# Designing a minibinder against a Zymoseptoria tritici CFEM protein

The surface our binder covers combines strands, an adjacent helix and several loops, with hydrophobic side chains lying among charged ones. It belongs to an extracellular CFEM domain-containing membrane protein from Zymoseptoria tritici. All structures and binding outcomes here are computed, and none is measured.

Target: MQLTKYLLLATTMSTAVSARIGVTQNCVGPPGYEAVSMCKKAGGTQTNVQGDDFGCCLPAQLKAVQTYRQLCKSAHGSEPHPFTPTYCRLG

Starting binder: SPELERKLAAGEKALAELREFLRQLKKNPASPEEAAVIIAALRERKAELEKIAEKYQGDPEYEQLVALVLMQIQTIDQIISILQ

The binder has three helices and 84 residues. Each trial mutates the working design, meaning the best so far. Residues belong to the binder unless marked as the target's.

## Trial 1: E to R at position 5, K to L at position 7

In helix 1, E5 has no steady contact, while K7 rests against target A10 and T11. Do these mutations damage the interface?

Result: Yes, binding likely suffers. Neither new residue holds the target, and the binder shifts. Losing the lysine's contacts may contribute.

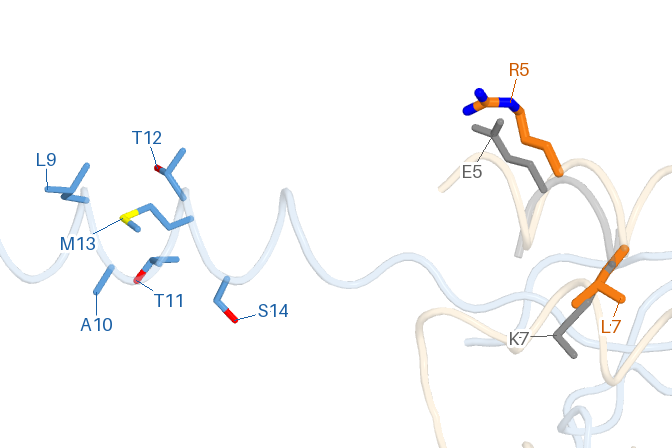
K7L and E5R near target A10 and T11, with old side chains gray, new ones orange and target residues blue. In every panel, a dashed line is a polar contact in that particular model; the text goes by what most predictions agree on, which may be fewer bonds.

## Trial 2: L to R at position 4, Q to E at position 64

L4 touches target T12 and hydrogen-bonds to it through the backbone. Q64, in helix 3, meets target I21 and Y87. Is binding preserved?

Result: No, predicted binding falls sharply. R4 loses T12 and the binder moves. E64 keeps its neighbors, but a charge may be costly beside these largely nonpolar groups.

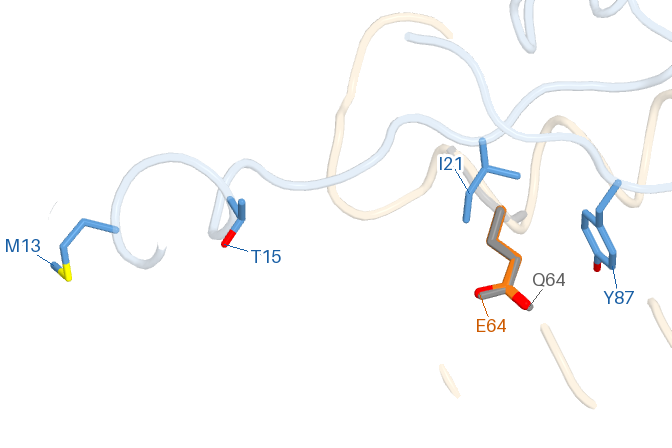
Q64E with target I21 and Y87.

## Trial 3: E to Q at position 5, K to A at position 7

Again, E5 is free and K7 lies against target A10 and T11. How does this variant compare with the working design?

Result: Far behind it, by prediction. Neither replacement engages the target, and L70 loses target V23. These small changes hardly explain so large a drop.

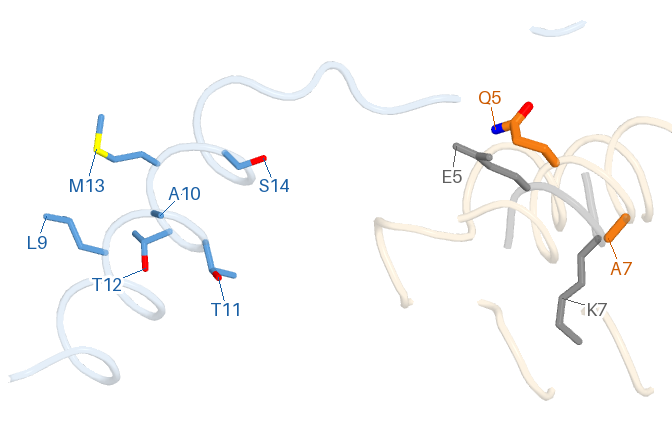
K7A and E5Q near target A10 and T11.

## Trial 4: E to N at position 3, Q to R at position 78

E3 grazes target T12. Q78, in helix 3, hydrogen-bonds to target E79 and the backbone of target F83. These mutations would impair recognition: true?

Result: True, recognition is predicted to weaken. N3 has no steady contact, R78 bonds to target H81 instead, and the shifted binder loses D77's salt bridge with target R69. The longer arginine may fit this loop less well.

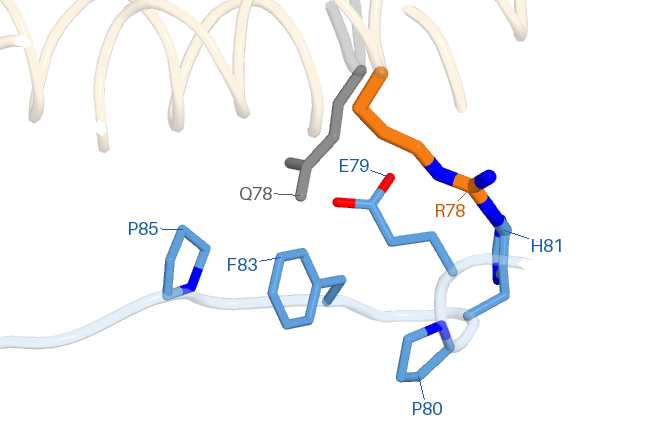
Q78R with target E79, H81 and F83.

## Trial 5: Q to R at position 64, L to I at position 68

Q64 lies against target I21 and Y87, and L68 just brushes that tyrosine. Does this pair harm the interface?

Result: Yes, binding likely suffers badly. R64 keeps only I21, while I68 still skims Y87. Despite new contacts at M71 and Q74, L70 loses target V23. Charge may again be unwelcome at 64, and isoleucine favors helices less than leucine.

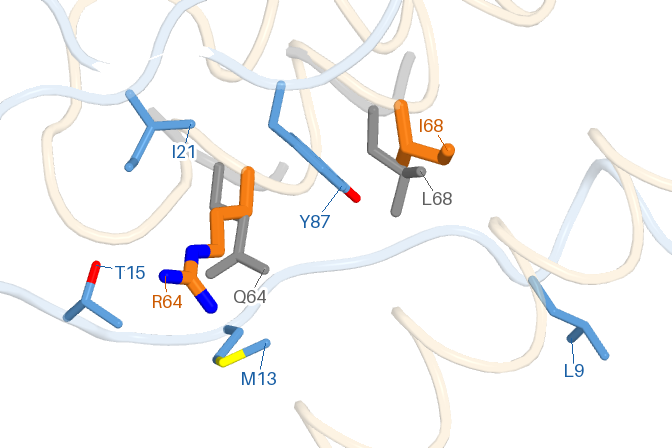
Q64R and L68I near target I21 and Y87.

## Trial 6: A to G at position 14, A to L at position 53

A14, in helix 1, has no steady contact. A53, in helix 2, only grazes target L62. Does binding survive?

Result: No, it is predicted to be far weaker, with no reliable placement of the binder. Glycine may loosen the helix, or leucine may crowd its surroundings.

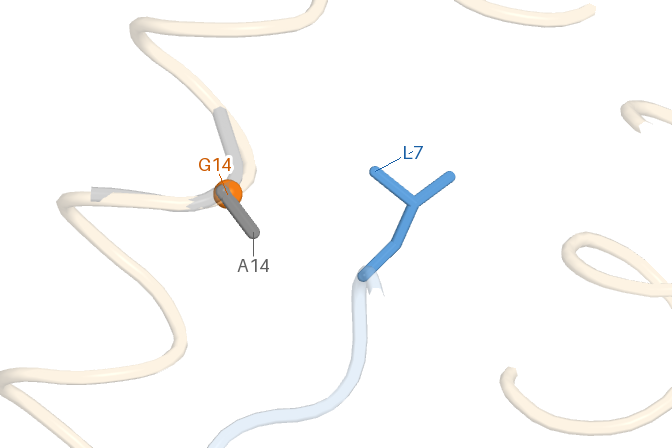
A14G near target L7, with the variant overlaid on the earlier pose.

## Trial 7: R to K at position 6, E to Y at position 63

R6 has no steady partner. E63, in helix 3, forms a salt bridge with target R20 and hydrogen-bonds to the backbone of target I21. Where does this variant stand?

Result: Far behind the working design in predicted binding, and its position is uncertain. A bulky, neutral tyrosine plausibly cannot replace the carboxylate at this strand.

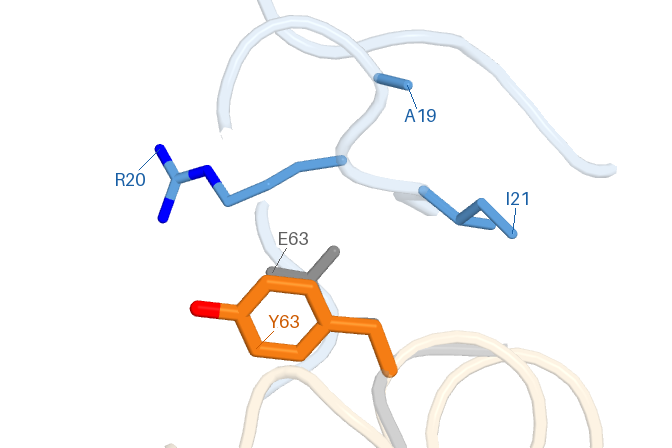
E63Y with target R20 and I21.

## Trial 8: Q to E at position 57, Q to I at position 74

Q57, in a loop, touches target Q61 and bonds to the backbone of target L62. Q74, in helix 3, bonds to the backbone of target T24 and touches target P85. Recognition would suffer: true?

Result: Not true; it is predicted to improve greatly, and this becomes the working design. E57 keeps the same contacts. I74 gives up the hydrogen bond and nestles among target Q25, V65 and P85. R19, E63 and M71 gain contacts, although E63's salt bridge and Q78's bond to target E79 disappear. Isoleucine probably suits this partly hydrophobic hollow, but neither mutation is tested alone.

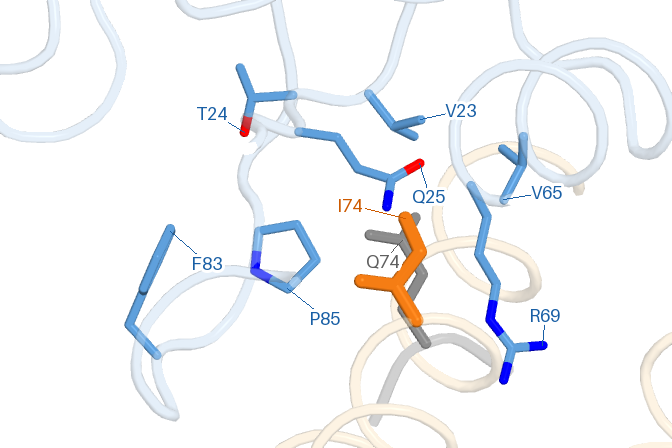
Q74I among target Q25, V65 and P85.

## Trial 9: Q to N at position 64, A to K at position 67

Q64 meets target I21 and Y87, and A67 sits against the same ring. Is the interface damaged?

Result: Yes, likely severely, and no dependable bound arrangement emerges. Lysine may be too large for alanine's space, and asparagine may fall short of glutamine's partners.

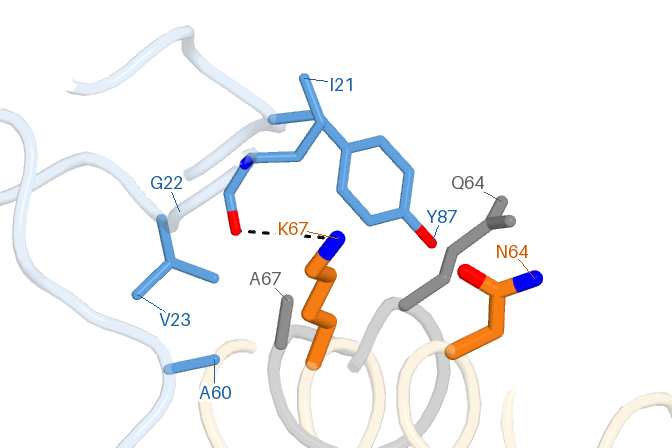
A67K and Q64N near target I21 and Y87.

## Trial 10: E to Y at position 57, L to M at position 70

E57 touches target Q61 and bonds to the backbone of target L62. L70, in helix 3, fits among target A60, Q61, L62 and V65. Is binding maintained?

Result: No, predicted binding is greatly reduced. M70 adds target V23, but Y57 loses the backbone bond, the binder shifts and E63 leaves target R20. That backbone bond may be an anchor, or the site may prefer leucine's shape.

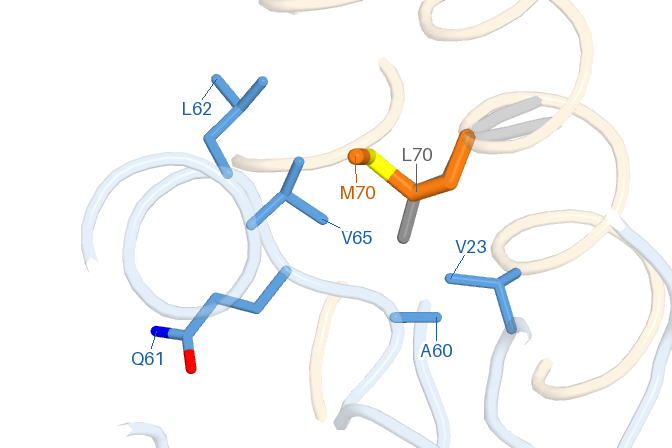
L70M near target V23, L62 and V65, with the old binder overlaid on the new pose.

## Trial 11: L to S at position 68, L to F at position 70

L68 skims target Y87, while L70 occupies the patch around target L62 and V65. How does this pair measure up against the working design?

Result: Far behind it in the prediction, with no convincing docked position. The ring may not fit leucine's space, and serine may weaken the helical bundle.

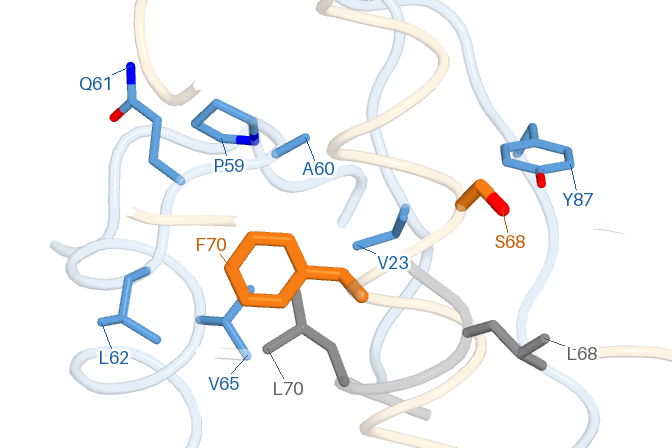
L70F and L68S near target L62, V65 and Y87.

## Trial 12: E to M at position 63, L to F at position 68

E63 contacts target R20 and I21, bonding to the latter's backbone. L68 lightly meets target Y87. These mutations would impair recognition: true?

Result: True, the predicted loss is large. F68 presses against Y87, but M63 keeps only nonpolar contact with I21, and in the shifted complex E12 loses its bond to Y87. As with tyrosine, the missing carboxylate at 63 is a plausible cause.

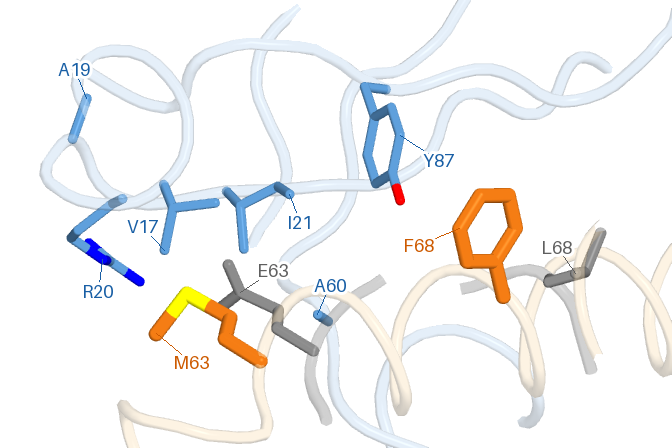
E63M and L68F with target R20, I21 and Y87.

## Trial 13: L to Q at position 68, M to W at position 71

L68 grazes target Y87. M71, in helix 3, lies among target V23, P85, T86 and Y87. Do these mutations hurt the interface?

Result: Yes, binding likely suffers greatly. Q68 still grazes Y87. W71 adds target T24 and P82 and bonds to the T86 backbone, yet the binder moves, Q64 loses Y87 and I74 loses P85. Tryptophan may displace its neighbors, or leucine at 68 may support the fold.

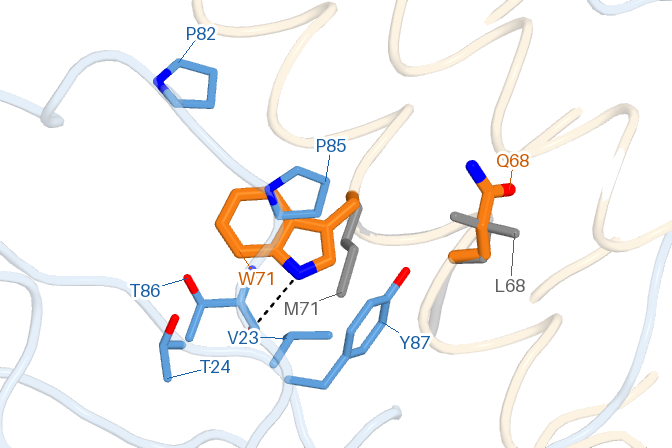
M71W and L68Q near target V23, P85 and Y87, with the old binder overlaid on the new pose.

## Trial 14: K to M at position 26, D to N at position 77

K26, in helix 1, brushes target P82. D77, in helix 3, forms a salt bridge with target R69. Is binding preserved?

Result: Preserved and improved, by prediction, so both mutations enter the working design. The binder shifts, M26 has no steady contact, and N77 rests against R69 without the salt bridge. That bridge appears dispensable, though the contacts do not explain the gain.

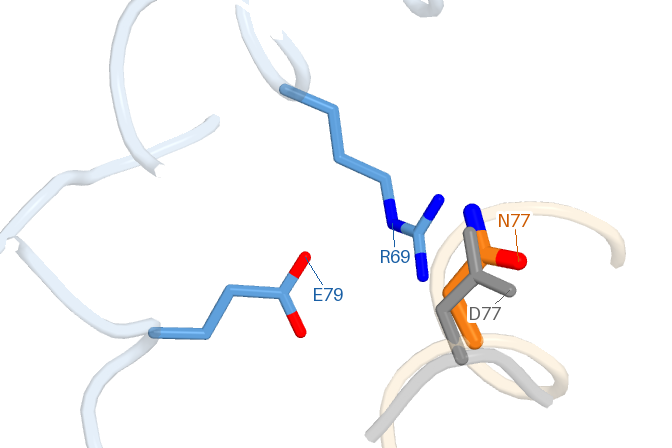
D77N with target R69 and E79.

## Trial 15: F to Q at position 21, I to L at position 82

F21, in helix 1, has no steady contact. I82, near the end of helix 3, touches target H81. How does this variant rank against the working design?

Result: Roughly level in predicted binding, so neither mutation is kept. Q21 stays free, and L82 adds a backbone hydrogen bond to H81. Q78 trades contact with target F83 for bonds to target E79 and P80. These changes may offset each other.

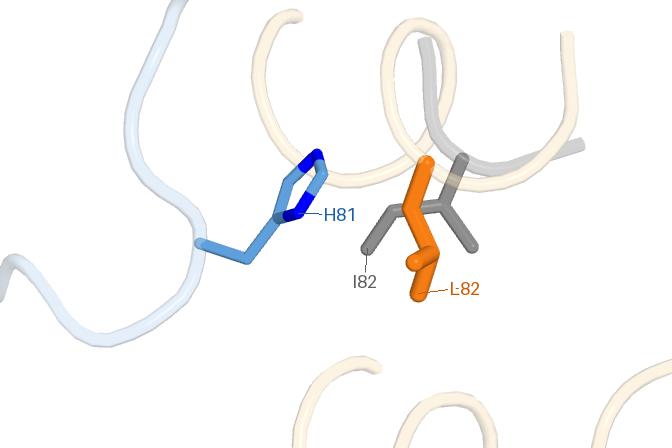
I82L beside target H81.

## Trial 16: K to A at position 7, R to E at position 23

In the working design, neither of these helix 1 residues steadily touches the target. Recognition would be impaired: true?

Result: True, predicted recognition declines. Neither replacement makes steady contact, so the interface offers no explanation.

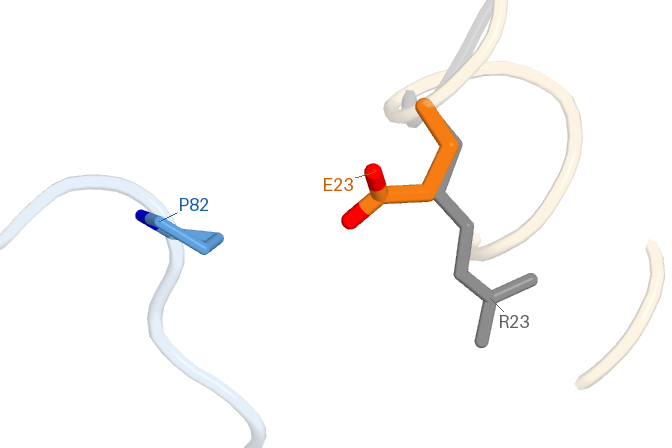
R23E near target P82.

## What this target wants

The best design comes from trial 14. It carries Q to E at position 57, Q to I at position 74, K to M at position 26 and D to N at position 77. It is predicted to bind far better than the start, with a confidently modelled interface.

Final binder: SPELERKLAAGEKALAELREFLRQLMKNPASPEEAAVIIAALRERKAELEKIAEKYEGDPEYEQLVALVLMQIITINQIISILQ

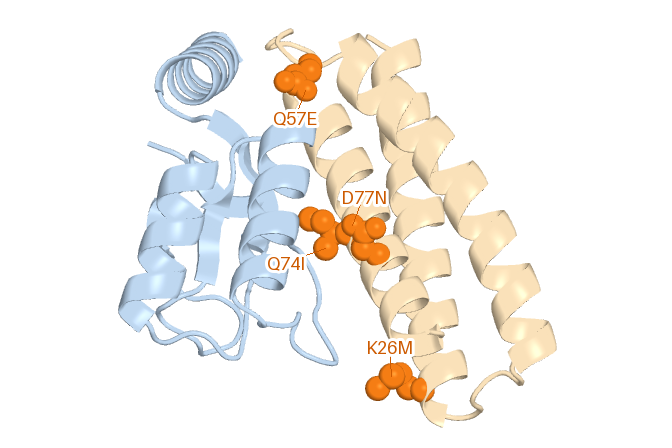
The final complex, with the target pale blue, the binder pale orange and side chains that differ from the start as orange spheres.

The predictions favor a medium-sized hydrophobic center on helix 3: L70 against target V23, L62 and V65, M71 against target V23 and P85 through Y87, and I74 between target V65 and P85. Small A67 and neutral Q64 suit the area around target Y87.

Around that center, they favor hydrogen-bonding side chains that reach the target's backbone: E57 to L62, E63 to I21 and Q78 to F83. E63 also pairs with target R20 in the final model, while neutral N77 suffices beside target R69.

Because mutations come in pairs, the cautions are inferences. The predictions argue against aromatic rings at 57, 63, 70 and 71, charges at 64 and 67, and replacing L68. Extra contacts are no guarantee of better predicted binding, especially when neighboring residues lose theirs.